Researcher: The target is ribonuclease VapC from Actinomycetota: MIVVGASVLVPALVDDGGSGALARERLLASDVHVPALADVEVLSAVRRAVLAGRLPAQRGAEALEDWSELTVERYPHLPLLPRAWQLRESVSAYDAQYVALAELLGVPLVTADARLSRAPGLRCAVDLLS

The starting nanobody, numbered sequentially rather than by an antibody scheme, is: QLQLVESGGGLVQAGGSLRLSCTASGSVIIFGWFRQGPGKEREFVAVIYWRLGSTYYVDSVKGRFTISRDNAKNTLYLQMNSLKSEDTAVYYCAAYPRGKNGHYYWGKGTRVTVSS

The two are predicted to dock like this:
């Protein structure tokens, strides 16, 4: 059981290079948990890649289809707000939802963001993919 | 529920080849191989992203092992060439399934023994 950040989810779906490969390796044989906003973060990153010409529109549609068919456990944000607020000086509000969820569940947060792995005041283990 | 069935293990001389197979009972998104040698922890070998066929290997098998797929048979392969005694292990396939049956699954494993 792991909480997985968007920095891992997005490359797993769209990146044919090393970052995508590492992400897919880490997801394999894992039960994945995310805050519900992960859906919007995946959508937003795919949209940006398509509009910038880095990803064909059909590839973007296929990535979102695969995302919708990955079986992940989704969690509402409101119960996480008090802890996310306490983290306001350490991490972004978006990252705080993933951190607060990992703390609540007592499981590692998997991220490719080195800054998050070094953020002070976290009460969960952080597995940095590199 | 997704079921995974490995086959193709056996005894082989060093320098020889084997081909492992893993058949999935349903669609997968991410599919791969792990192995566990005697007295060792389970380790990653190779992974494929099913839709695109993008592959990745642990450094110790690069150039010797090839992961591939047959979409029609829903089957993953591991072609193992230039086998070494260090490759002796139980090989497991693992998958992240497509659909709402959200468990990942391990196969039961297939034993590969490389004699010197």
């Amino acid at each position: 059981m792991i909480v997985v950040g968007a920095s891992v989810l997005v490359p797993a779906l769209v990146d044919d290079g090393g970052s995508g490969a590492l992400a897919r390796e880490r997801l394999l044989a894992s039960d994945v948990h995310v805050p519900a906003l992960a859906d919007v973060e995946v959508l937003s990153a795919v949209r940006r890649a398509v509009l910038a010409g880095r990803l064909p529109a059909q590839r973007g549609a296929e990535a979102l289809e695969d995302w919708s068919e990955l079986t992940v456990e989704r969690y509402p944000h409101l119960p996480l707000l008090p802890r996310a607020w306490q983290l306001r000086e350490s991490v972004s509000a978006y990252d705080a939802q993933y951190v607060a969820l990992a703390e609540l569940l007592g499981v590692p947060l998997v991220t490719a963001d080195a800054r998050l792995s070094r953020a002070p005041g976290l009460r969960c283990a952080v597995d940095l993919l590199s | 529920q997704l079921q995974l069935v490995e086959s193709g293990g056996g005894l082989v001389q060093a320098g020889g080849s084997l081909r492992l197979s893993c058949t999935a009972s349903g669609s997968v998104i991410i599919f791969g191989w792990f192995r566990q040698g005697p007295g060792k922890e389970r380790e990653f070998v190779a992974v494929i992203y099913w839709r695109l066929g993008s592959t990745y290997y642990v450094d110790s098998v690069k150039g010797r092992f090839t992961i591939s797929r047959d979409n029609a048979k829903n089957t993953l392969y591991l072609q193992m060439n230039s086998l070494k005694s260090e490759d002796t292990a139980v090989y497991y396939c693992a998958a992240y399934p497509r659909g709402k049956n959200g468990h990942y699954y391990w196969g039961k494993g297939t034993r590969v023994t490389v004699s010197s």

Modeller: Every structure and binding outcome here is a computed prediction, not a measurement.

Researcher: Is the binder's P97H variant worth pursuing for binding?

Modeller: No, it is predicted to bind worse than the start, which remains our reference. P97 only grazes target E69, and the histidine candidate has no reliable pose, so contacts don't explain the loss.

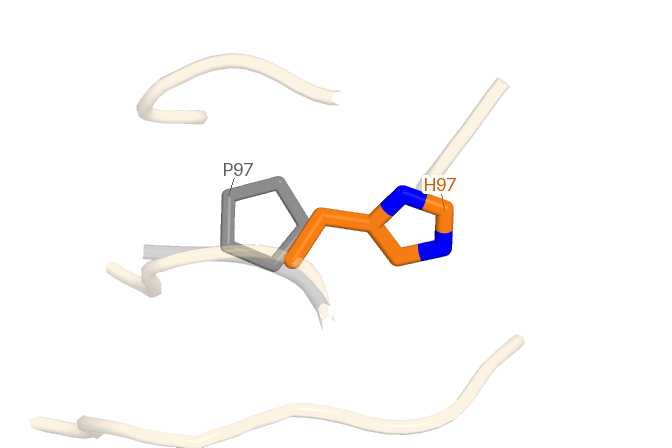
P97H, with the old side chain gray and the new one orange; target residues, blue in close-ups, are too distant to appear here. These views use one predicted model apiece and draw its polar contacts as dashes; the description keeps to bonds found in a majority of the models.

Researcher: What is the expected affinity change for Y104R?

Modeller: A large predicted increase, making this the reference. The tyrosine hydrogen-bonds to the target's A29 backbone and lies against A29, S30 and D31. Arginine bonds to the backbones of both L28 and A29 and lies along L28 to S30, while binder F34 and Y96 also gain contacts nearby. A slender, flexible hydrogen-bond donor probably suits this helix end better than a ring.

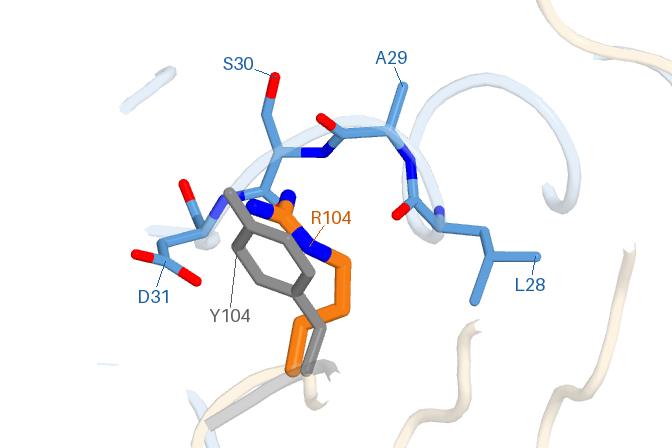
Y104R beside target L28, A29, S30 and D31.

Researcher: How would you rate R51N?

Modeller: Very harmful to predicted binding. R51 rests against target E62 and forms salt bridges with E65 and D66, whereas asparagine offers only a hydrogen bond to D66. This acidic patch seems to need reach and positive charge.

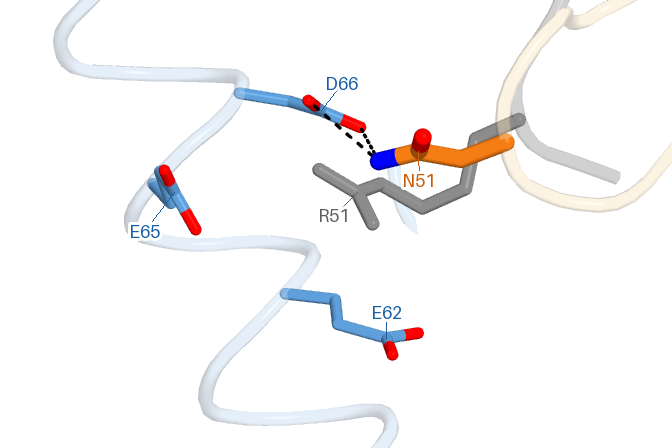
R51N with target E62, E65 and D66.

Researcher: Would R51Y bind less well than the reference?

Modeller: Yes, far less well in the prediction. No trustworthy pose emerges, but a neutral ring cannot replace arginine's salt bridges to target E65 and D66.

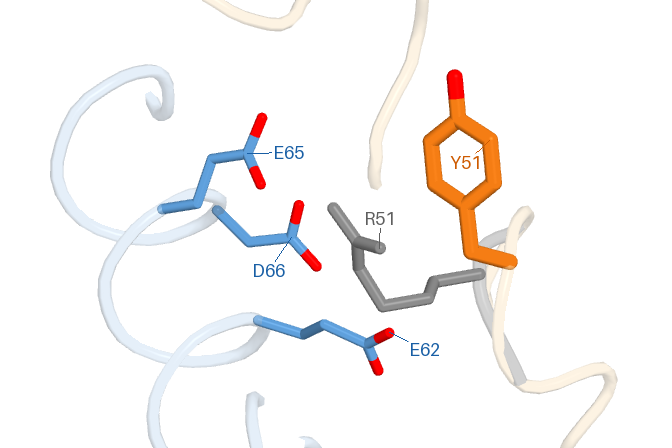
R51Y laid onto the reference pose, near target E62, E65 and D66.

Researcher: With G102S, is binding increased, decreased or unchanged?

Modeller: Essentially unchanged, as computed, so glycine stays. It only brushes target T71, while serine makes a backbone hydrogen bond there. Binder Y96, G99 and R104 each lose a hydrogen bond, which may cancel the benefit.

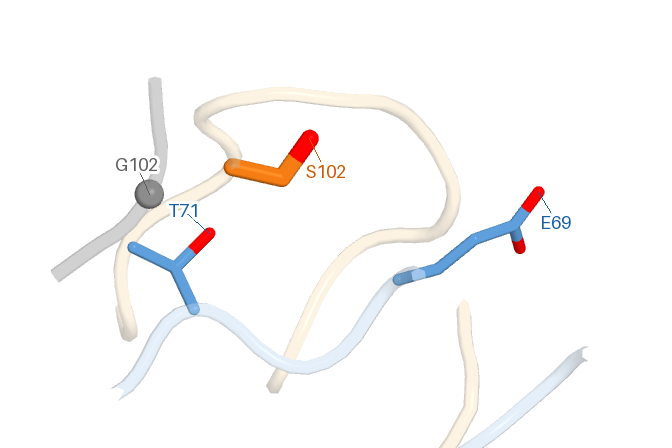
G102S near target E69 and T71.

Researcher: Quick check on R51I: gain, loss or wash?

Modeller: A large predicted loss. The candidate's placement is uncertain, but hydrophobic isoleucine cannot pair with target E65 and D66 as arginine does, again suggesting that charge matters.

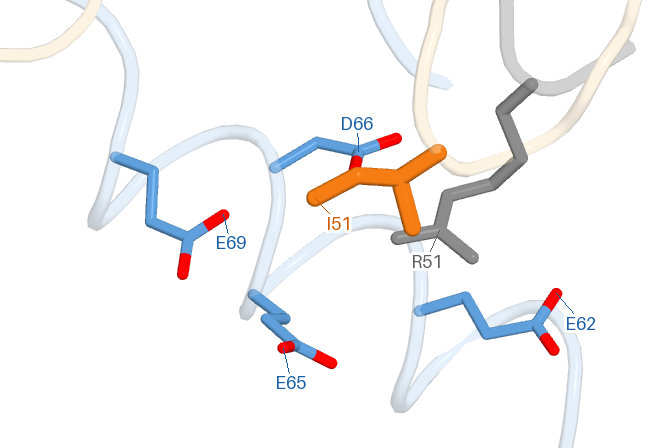
R51I with target E62, E65, D66 and E69.

Researcher: Is A94L/R98D worth pursuing?

Modeller: No, it is expected to bind far worse. In the reference, A94 touches target L28, and R98 forms salt bridges with target D66 and E69. Aspartate could repel those acids and leucine could crowd L28, but there is no dependable pose, and neither change is isolated.

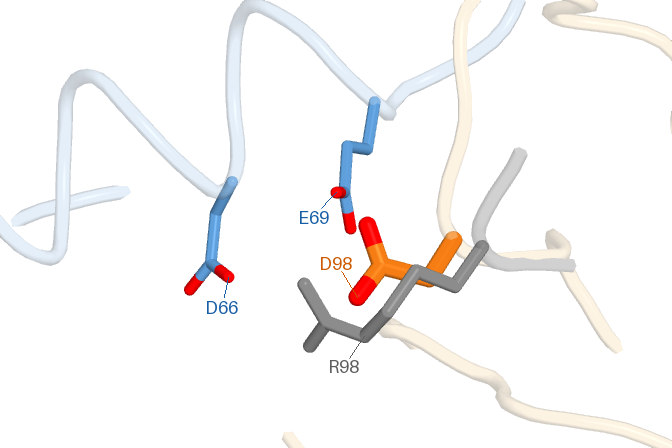
R98D laid onto the reference pose, beside target D66 and E69.

Researcher: What should F31M do to affinity?

Modeller: An increase is predicted, and this becomes the reference. Both side chains barely reach target L28, and binder Y96 and R104 each give up a contact, so the contacts leave the gain unexplained.

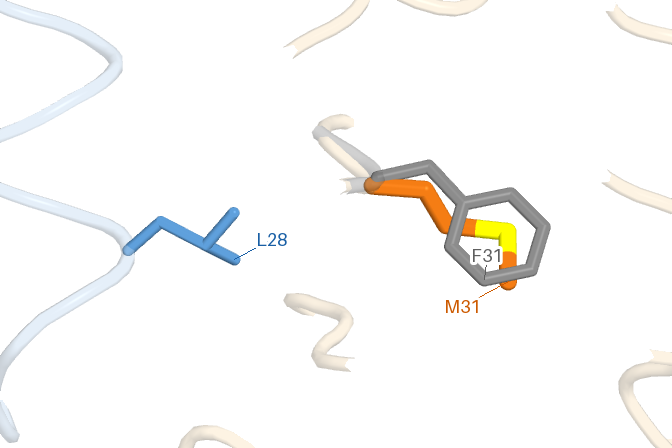
F31M near target L28.

Researcher: Rate L52I/P97L as a change to binding.

Modeller: Beneficial, by the prediction, and both changes join the reference. Binder residue 52 moves its contact from target R59 to D16, while neighbouring S54 now hydrogen-bonds to the target's D16 backbone and R24. Like the proline, L97 scarcely touches the target. The rearrangement around D16 may help, but neither change can be credited alone.

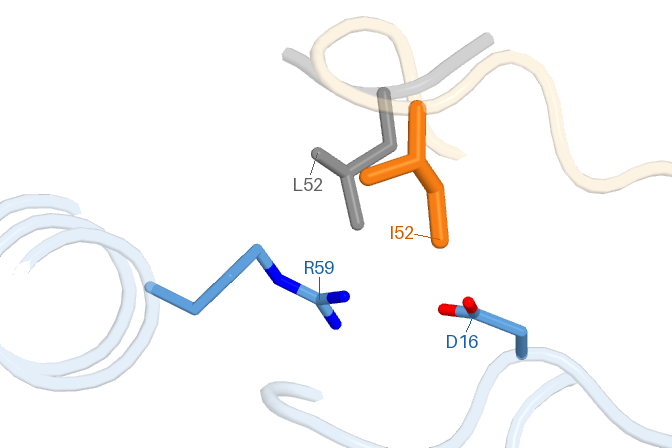
L52I with target D16 and R59.

Researcher: Would Y49K/A94M bind less well than this reference?

Modeller: Yes, much less well as modelled. Y49 sits against target L13, R24 and D66, hydrogen-bonding to both the L13 backbone and D66. Lysine gains a salt bridge to D66 but drops the bond to L13. Methionine touches target L28, as alanine does. Either the lost ring or the added bulk could be responsible.

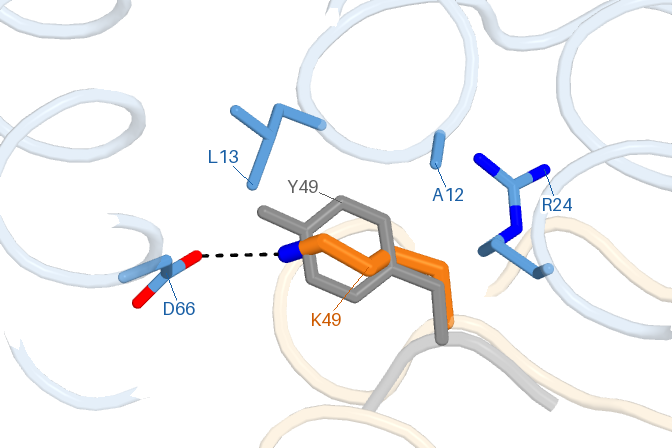
Y49K among target A12, L13, R24 and D66.

Researcher: Classify the effect of R104W on binding.

Modeller: Sharply decreased, in the prediction. In the current reference, R104 bonds to the target's L28 backbone and also forms a salt bridge with D31. The tryptophan candidate cannot be placed with confidence, though the result fits a site that disfavors bulky, uncharged rings.

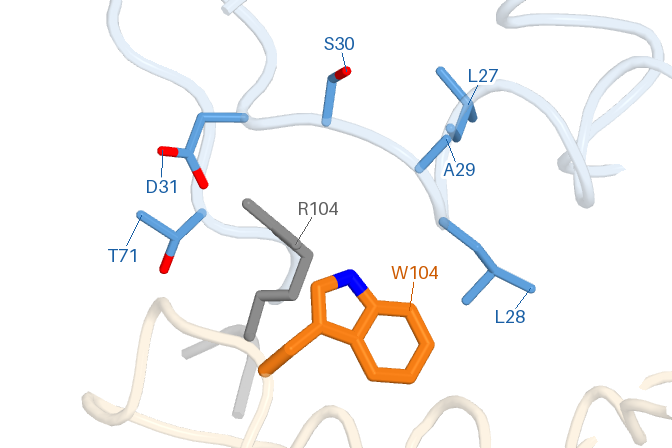
R104W beside target L27 to D31 and T71.

Researcher: Is Y96I a gain, a loss or a wash?

Modeller: A predicted loss. Isoleucine keeps tyrosine's contacts with target L27, L28 and L70, but loses the hydrogen bond to the L27 backbone and the contact with T71. Hydrophobic packing apparently does only part of the job.

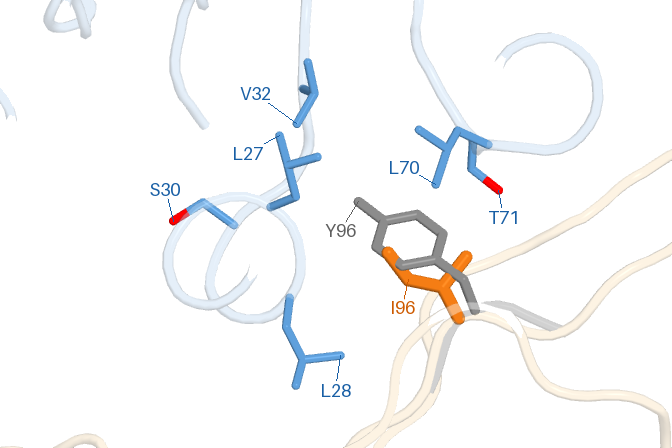
Y96I among target L27, L28, L70 and T71.

Researcher: Is Y49R worth taking further?

Modeller: No, its computed binding is far worse. Arginine retains the bond to the target's L13 backbone and makes a salt bridge with D66, yet loses tyrosine's packing against D66. Binder A94 and Y96 lose contacts too. The ring's shape seems to matter more than added charge.

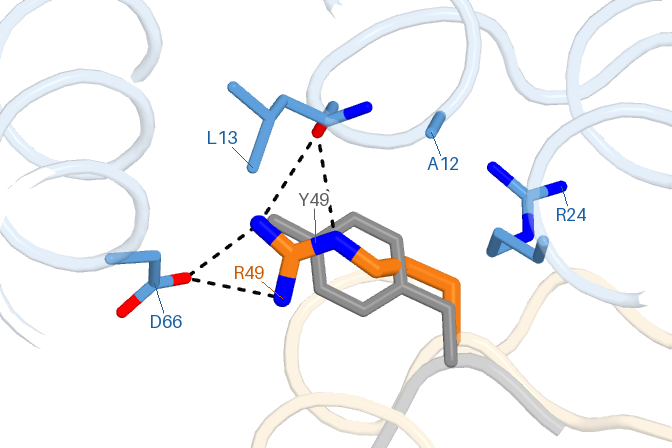
Y49R with target A12, L13, R24 and D66.

Researcher: What affinity change is expected from G102S on the current reference?

Modeller: None to speak of is predicted, so it is not kept. Glycine now makes a backbone hydrogen bond with target T71, and serine does the same. Neighbouring binder residues gain some contacts and lose others, with no evident net benefit.

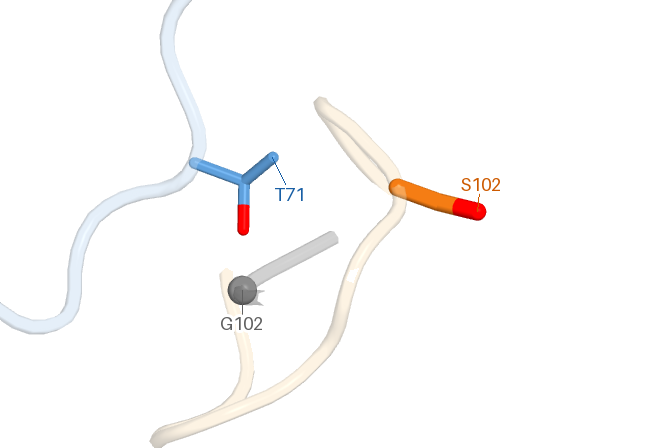
G102S beside target T71, with the old binder laid onto the new pose.

Researcher: How does Y49K/R51N rate?

Modeller: Very harmful, according to the prediction. Lysine again pairs with target D66 but loses the L13 backbone bond. R51's salt bridges, now to target E62, E65 and D66, give way to a hydrogen bond from asparagine to E62. R51N is already damaging alone, and lysine's charge does not appear to compensate.

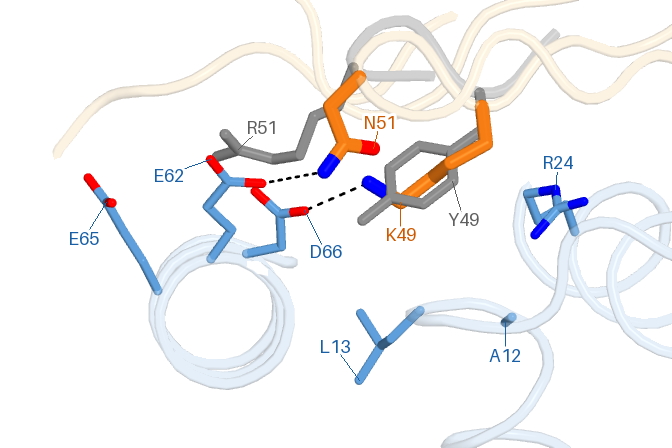
Y49K/R51N with target L13, R24, E62, E65 and D66.

Researcher: Would R104V bind less well than the reference?

Modeller: Yes, weaker binding is expected. Valine still touches target L28 and S30 and makes a backbone hydrogen bond with D31. It lacks arginine's salt bridge to D31 and bond to the L28 backbone, which probably accounts for the decline.

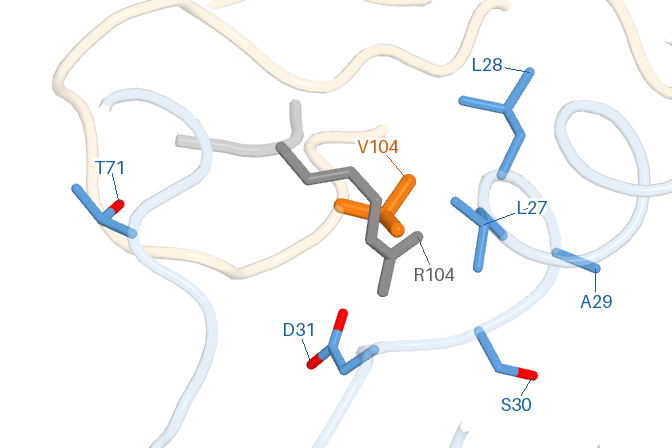
R104V beside target L27 to D31 and T71.

Researcher: Does V47Y/A95M leave binding increased, decreased or unchanged?

Modeller: Greatly decreased, as modelled. V47 rests on target R24; tyrosine spreads across A21, R24 and E25, hydrogen-bonding to R24 and the A21 backbone. However, binder S54 loses its bonds to target D16 and R24, and binder Y49 its packing on target L13. Binder residue 95 hardly reaches target L28 either way. Tyrosine may disturb its neighbours, though methionine could also contribute.

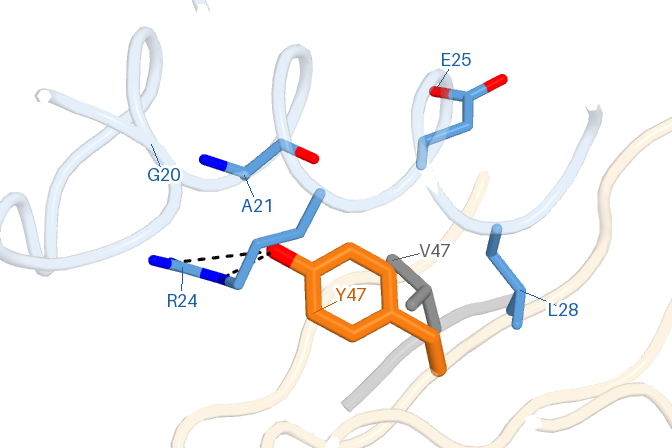
V47Y near target G20, A21, R24, E25 and L28.

Researcher: Which design is best overall?

Modeller: F31M/L52I/P97L/Y104R, which has a confidently modelled interface and is predicted to bind far better than the start: QLQLVESGGGLVQAGGSLRLSCTASGSVIIMGWFRQGPGKEREFVAVIYWRIGSTYYVDSVKGRFTISRDNAKNTLYLQMNSLKSEDTAVYYCAAYLRGKNGHRYWGKGTRVTVSS

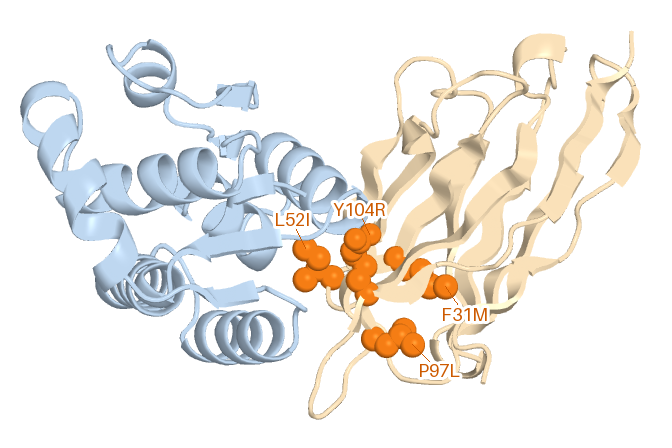
The final complex, with the target pale blue, the binder pale orange and the changed side chains as orange spheres.

Researcher: What does this target want from a binder?

Modeller: The predictions favor arginine at binder position 51, facing the target's acidic E62, E65 and D66, and at 104, reaching the target's L28 backbone and D31. Arginine at 98 pairs with target D66 and E69, though its contribution is not isolated. They also favor tyrosines at binder positions 49 and 96, which combine packing with hydrogen bonds to the backbones of target L13 and L27, respectively. Binder M31 helps for unclear reasons, I52 and L97 help as a pair, and position 102 accepts glycine or serine.

They disfavor neutral replacements at 51, aromatic rings or valine at 104, histidine at 97, and trading tyrosine for a positive charge at 49 or isoleucine at 96. An acid at 98 and extra bulk at 47, 94 or 95 also look risky, although that evidence comes only from paired changes.